# Changing a minibinder against an actinomycete nucleotidyltransferase

The target, a nucleotidyltransferase from Actinomycetes: MFQELLSLELPTADFVIAGSGPMLAHGIKPEIGDLDIVARGAAWKKAISLGEPVPAPLGYVEHVLFFSGNVEVLNGWFAYSVDELIEEADVFSGLNFSPLKRVLEWKTQLARKKDRADIEAIHRYLRTRT

The starting binder: GSDYETIARLAEIERRVPSFSDSEVLFAIYRTWRAQSELVRAGRITPSLRAAYQRLLKALAEAVIARGLMDELEPLYGMTEEEAAERLQ

Here is the predicted structure of the unmutated complex.
Amino acid sequence: MFQELLSLELPTADFVIAGSGPMLAHGIKPEIGDLDIVARGAAWKKAISLGEPVPAPLGYVEHVLFFSGNVEVLNGWFAYSVDELIEEADVFSGLNFSPLKRVLEWKTQLARKKDRADIEAIHRYLRTRT
Amino acid sequence: GSDYETIARLAEIERRVPSFSDSEVLFAIYRTWRAQSELVRAGRITPSLRAAYQRLLKALAEAVIARGLMDELEPLYGMTEEEAAERLQ
């Protein structure tokens, strides 16, 4: 799915990989269901030139789905500032990823059953690195 | 014409969200999302309709998160309206 993301040729300065993507980049999870891409400016404009923007399931943002949903590009992420998410990002292989502490914030807030396991995995990872 | 009536209905629903049961929150966000999606695909979405739908969806999404209903919500998006209604009864 990273090769699928790269095939879209989105300007990398104008997006950040959120959701569970940072866990994949750190090696905390071996697999994830999809990539959640939060985009602004030229990256969002490119995404909507390649696919049709529709309301995302939570609804106050729009998204474009690519590759049968493997890559989801959104124009926002809950109440966060997209500019701030991009500015604070960690860089792995030339791509912006949200810091793990942000991943903890939105997973704690969402409180899904699968998020509990992810939260625990991030905490274990952070403990073993200090 | 009917845009103004729709916007007024969406605003009325928004005012009632704090009094909704969990099932009402879940069905309302599903139906509202589906209605906006249908208008977008039909080319009938206008800036004022989009703003009204997105304001209601934001309020409903906040209620879903605050009440811890994400696990109950996510399966609905793969269902027809009839299936979702039956699931939530």

All structures and outcomes here are computed, not measured.

## M70→P and E74→D

In the starting binder, our baseline, M70 rests against the target's L58, L110 and R112, while E74 forms a salt bridge with R112. Do these changes to helix 4 weaken the predicted interaction?

Yes, greatly, and the baseline stays. The variant has no reliable placement on the target. Proline may distort the helix, and the shorter aspartate may not reach R112.

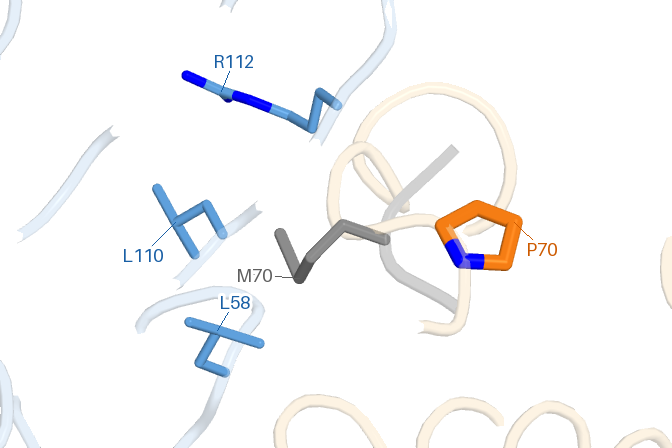
M70→P, overlaid on the baseline pose near target L58, L110 and R112, with the old side chain gray, the new one orange and target residues blue. Dashes in these pictures mark polar contacts in a single prediction; only those that persist from model to model count as bonds in the text.

## V40→E and Q54→D

Binder V40, in helix 2, grazes target residues E52 through P55, and Q54, in helix 3, grazes G59 through E62. How would you describe the changes' impact on predicted binding?

Negative, so neither is kept. E40 contacts target P55 but brings a negative charge close to E62, which loses its salt bridge with binder R50. D54 only brushes target Y60. Charge repulsion is a plausible cause.

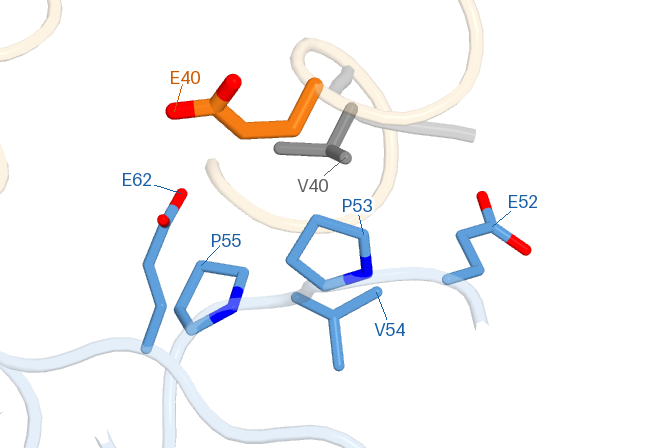
V40→E beside target E52, P53, V54, P55 and E62.

## L57→W and D71→S

Binder L57, in helix 3, lies against target G59. D71, in helix 4, contacts target R112 and hydrogen-bonds to the backbone of K113. What happens to predicted binding strength?

It falls sharply, and the baseline stands. No dependable complex emerges. Tryptophan may crowd the target loop, while serine removes a negative charge beside two basic residues.

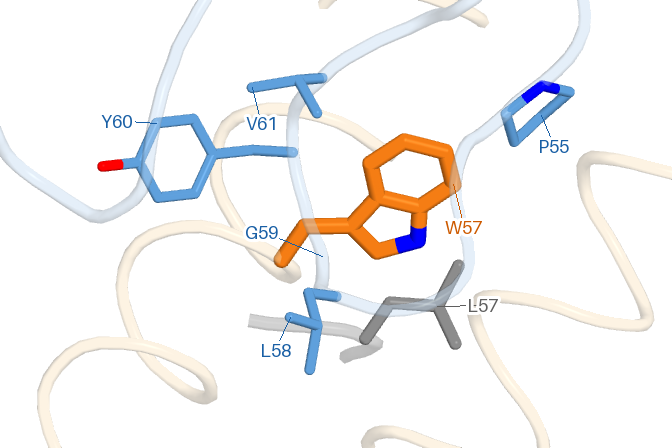
L57→W among target P55, L58, G59, Y60 and V61.

## Q36→I and D71→Q

Binder Q36, in helix 2, touches target P55, and D71 engages R112 and K113. Where does this variant stand against the baseline in predicted binding?

Far behind, so it is dropped. Its position on the target is uncertain. Glutamine is polar but lacks aspartate's charge, and branched isoleucine may fit poorly against P55. Either could be responsible.

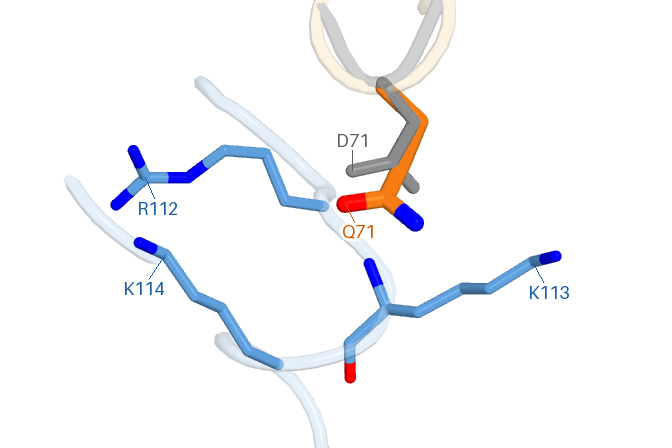
D71→Q, overlaid on the baseline pose near target R112, K113 and K114.

## I65→G and D71→A

Binder I65, in helix 3, nestles against target F78 and Q109, while D71 bonds to the K113 backbone. Is predicted binding enhanced by these changes?

No, it is greatly diminished, and both are discarded. The variant finds no convincing pose. Glycine removes a hydrophobic side chain and tends to loosen helices, and alanine cannot make side-chain hydrogen bonds, so both sites probably suffer.

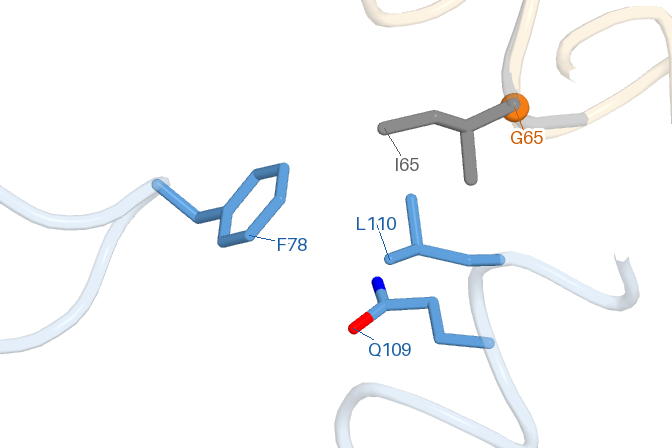
I65→G, overlaid on the baseline pose near target F78, Q109 and L110.

## Q36→W and R50→K

Binder Q36 touches target P55, and R50, in helix 3, forms a salt bridge with target E62. How is predicted binding affected?

Positively, and this variant becomes the baseline. W36 contacts both P55 and E62, while K50 keeps the salt bridge and also lies against E62. Binder Q54 gains a hydrogen bond to the target's Y60 backbone, though binder Y77 loses one to the P57 backbone. The broad tryptophan ring probably covers more of the loop, but the two changes cannot be credited separately.

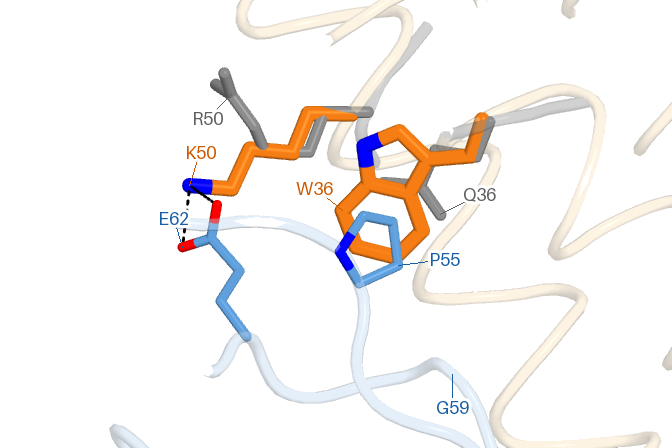
Q36→W and R50→K near target P55, G59 and E62.

## K50→V and I65→S

Binder K50 pairs with target E62, and I65 sits against F78 and Q109. Are these changes predicted to weaken the interaction?

Yes, severely, so the baseline is retained. No trustworthy arrangement of the two proteins results. Valine cannot form the salt bridge, and small, polar serine is probably a poor partner for the F78 ring.

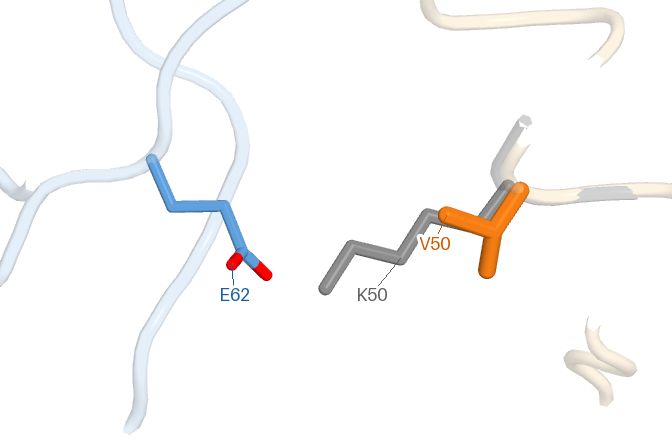
K50→V, overlaid on the baseline pose near target E62.

## L57→Q and D71→Y

Binder L57 meets target G59, while D71 engages R112 and K113. What impact on binding would you expect?

A strongly negative one is predicted, and neither change carries forward. Q57 only skims target P57 and G59, and Y71 makes no lasting contact with the target. Loosening the hold on two separate loops probably explains the loss.

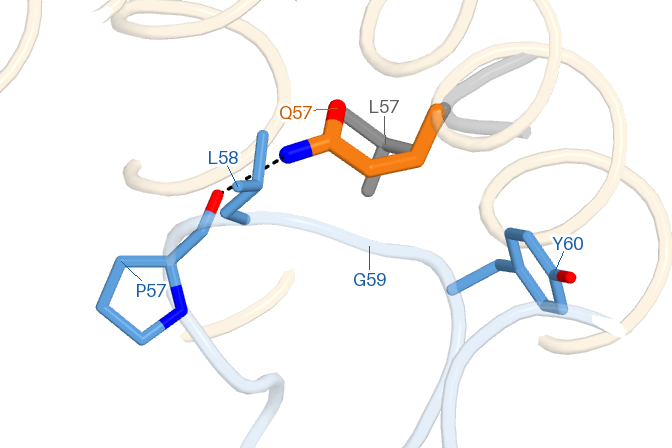
L57→Q beside target P57, L58, G59 and Y60.

## L57→F and I65→T

Within the binder's helix 3, L57 touches target G59, and I65 touches F78 and Q109. Which way does predicted binding strength move?

Steeply down, leaving the baseline in place. F57 still meets G59, and binder Y77 regains its bond to the target's P57 backbone. T65, however, loses F78 and scarcely reaches Q109. That missing hydrophobic contact is the likelier cause, although phenylalanine may contribute.

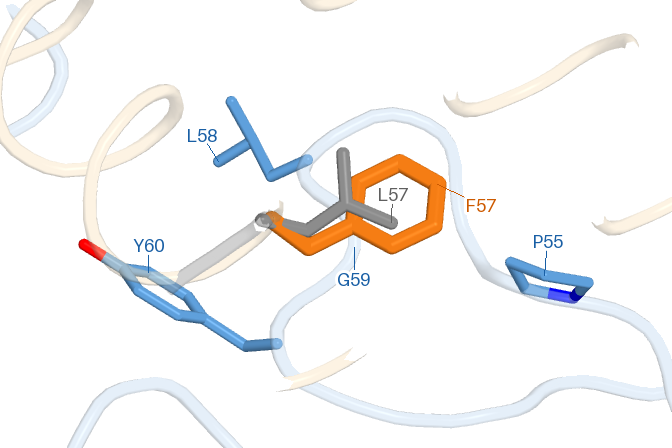
L57→F beside target P55, L58, G59 and Y60.

## R41→L and K50→R

Binder R41, in helix 2, has no steady contact with the target, while K50 pairs with target E62. Where does this variant rank in predicted binding?

Behind the baseline, which stays. The binder adopts a different pose, with R50 bridging to target E84 and L41 still making no lasting contact. Arginine at 50 reached E62 in the starting binder, so it can fit there, and the contacts do not explain the shift.

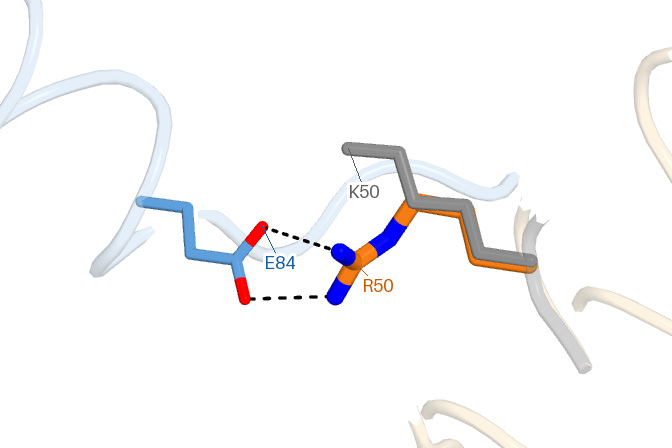
K50→R near target E84, with the baseline binder overlaid on the new pose.

## K50→L and K58→H

In the binder's helix 3, K50 bridges to target E62 and K58 lies along Y60. Does this variant enhance predicted binding?

No, it diminishes it greatly and is set aside. The binding pose is unresolved. Leucine offers E62 no opposite charge, and histidine may not reproduce the way lysine's flexible chain meets the tyrosine.

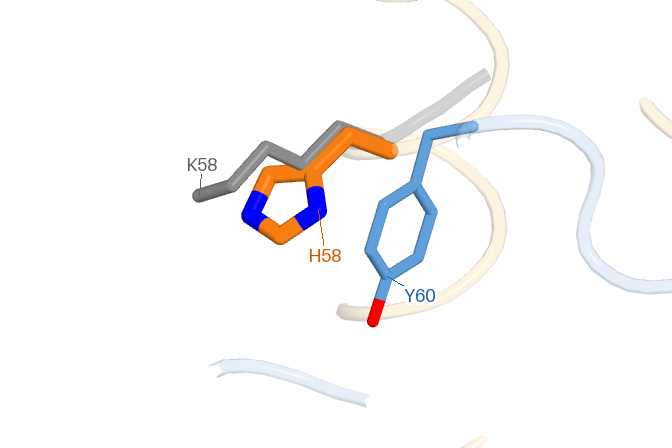
K58→H, overlaid on the baseline pose near target Y60.

## A61→G and Y77→G

Binder A61, in helix 3, contacts target L58 and Y60. Y77, in helix 4, rests on target P57 and, in this baseline, hydrogen-bonds to the L58 backbone. What do two glycines do to predicted binding?

They harm it badly and are not kept. G61 only grazes target L58, G77 has no stable contact, and binder Q54 loses its bond to the Y60 backbone. Glycine leaves little to meet the loop and may also destabilize both helices.

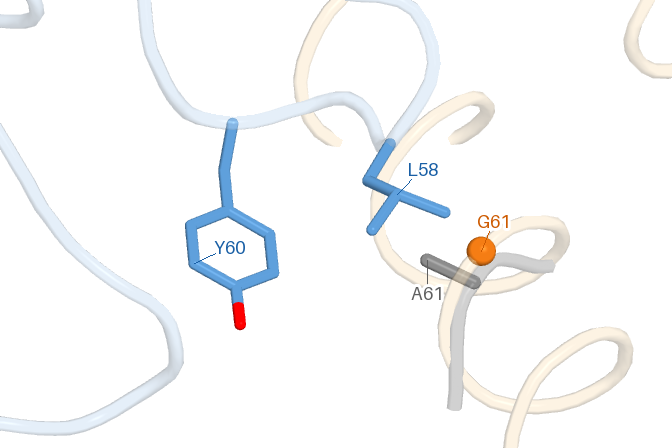
A61→G beside target L58 and Y60.

## A61→Q and M70→S

Binder A61 touches target L58 and Y60, and M70 touches L58, L110 and R112. Do these changes weaken the predicted interaction?

No, it tightens, and this variant is the new baseline. Q61 lies against target G59 and hydrogen-bonds to its backbone. S70 bonds to the L110 backbone while keeping contact with L110 and R112. Binder W36 now also reaches target Y60, and Y77 regains its bond to the P57 backbone. Polar side chains that satisfy exposed backbone groups probably help, though neither change is tested alone.

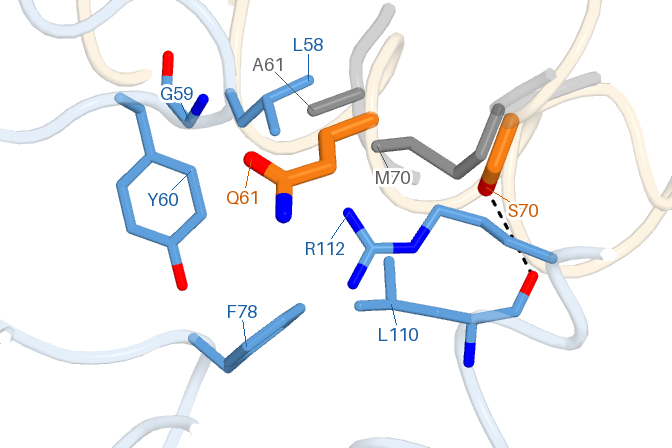
A61→Q and M70→S among target L58, G59, Y60, F78, L110 and R112.

## W33→L and S70→F

Binder W33, in helix 2, covers target P55 and P57 and hydrogen-bonds to the P55 backbone. S70 bonds to the target's L110 backbone. How would you judge the impact on predicted binding?

Heavily negative, so the baseline holds. The variant cannot be placed with confidence. Neither new side chain can donate a hydrogen bond, and leucine gives up a ring that suits the prolines. Phenylalanine may also be too rigid for a site that accepts flexible methionine.

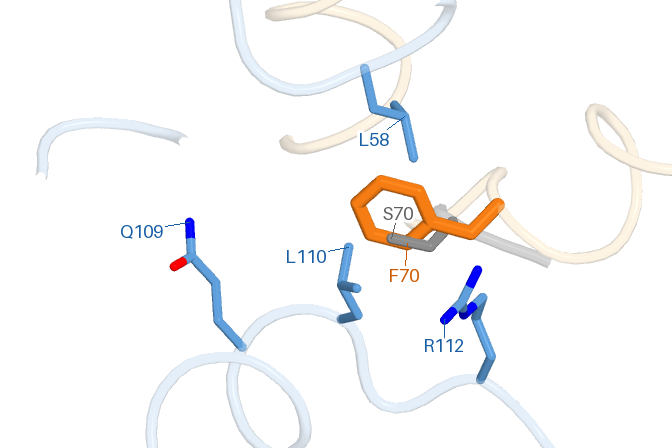
S70→F near target L58, Q109, L110 and R112.

## E74→K and Y77→H

In the binder's helix 4, E74 now forms salt bridges with target R112 and K114, while Y77 rests on P57 and bonds to its backbone. What is the effect on predicted binding strength?

A large decrease, and both changes are rejected. K74 pairs with target D34 instead. H77 still touches P57 but bonds to the P55 backbone, which binder W33 no longer does.

Other contacts shift too: binder V40 moves from target P55 to E52, L57 gains P55, Q61 gains L58, and W36 loses Y60. Reversing the charge beside two basic residues probably unsettles the interface, though histidine may share the blame.

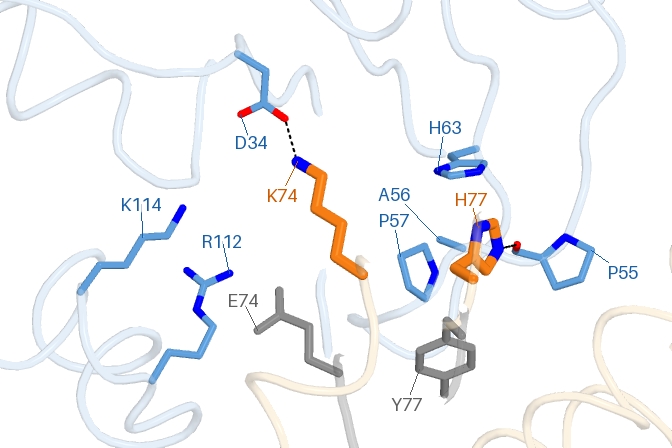
E74→K and Y77→H among target D34, P55, P57, R112 and K114.

## K50→A and D71→T

Binder K50 bridges to target E62, and D71 contacts R112 and bonds to the K113 backbone. How does this variant compare in predicted binding?

It falls far behind the baseline and is not adopted. No credible pose is found. Each change removes a charge that complements the nearby target surface, which probably weakens both ends of the interface.

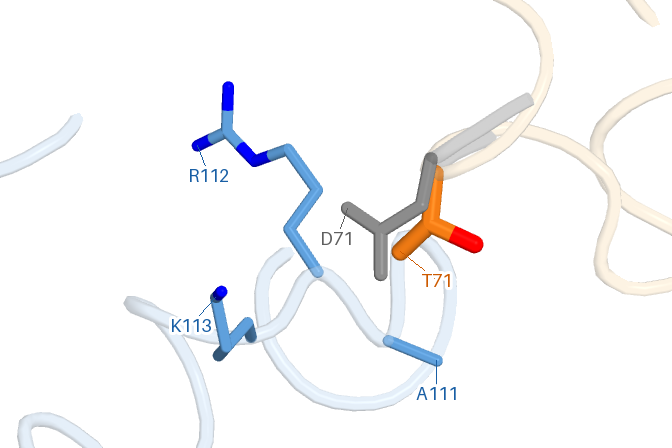
D71→T, overlaid on the baseline pose near target A111, R112 and K113.

## What this target wants from a binder

The best design carries Q36→W, R50→K, A61→Q and M70→S. It is predicted to bind far better than the starting binder, with a confidently modelled interface.

Its sequence: GSDYETIARLAEIERRVPSFSDSEVLFAIYRTWRAWSELVRAGRITPSLKAAYQRLLKALQEAVIARGLSDELEPLYGMTEEEAAERLQ

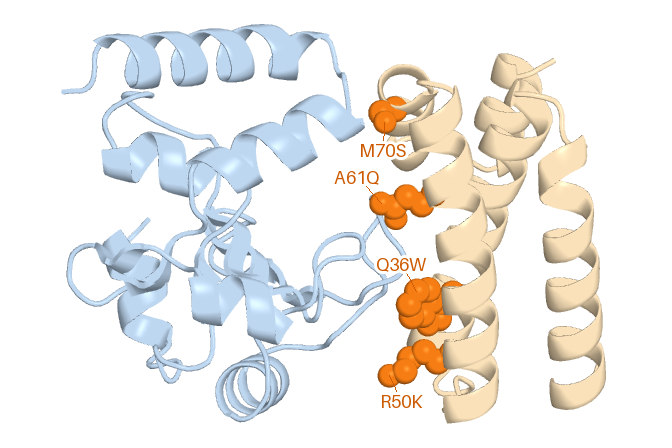
The final complex, with the target pale blue, the binder pale orange and side chains that differ from the start as orange spheres.

Because changes come in pairs, preferences at single positions remain inferences.

Along the target's P55–E62 loop, the predictions favor aromatic rings and backbone hydrogen bonds. Binder W33, W36 and Y77 cover the prolines, with S37 and V40 also touching P55, while L57 and K58 flank target Y60. Binder W33, Q54, Q61 and Y77 all bond to the loop's backbone. Target E62 is best served by a positive partner at binder position 50, here lysine.

On the target's Q109–K114 stretch, the predictions favor hydrophobic I65 against Q109 and nearby F78, a small hydrogen-bonding serine at binder position 70, and acidic D71 and E74 facing the basic residues.

They disfavor added negative charge near target E62, an uncharged residue at binder position 50, smaller or polar residues at 65, and glycine or proline at helical contact sites. Every variant that replaces binder L57, D71, E74 or Y77 is predicted to bind far worse, so these are sensible residues to preserve.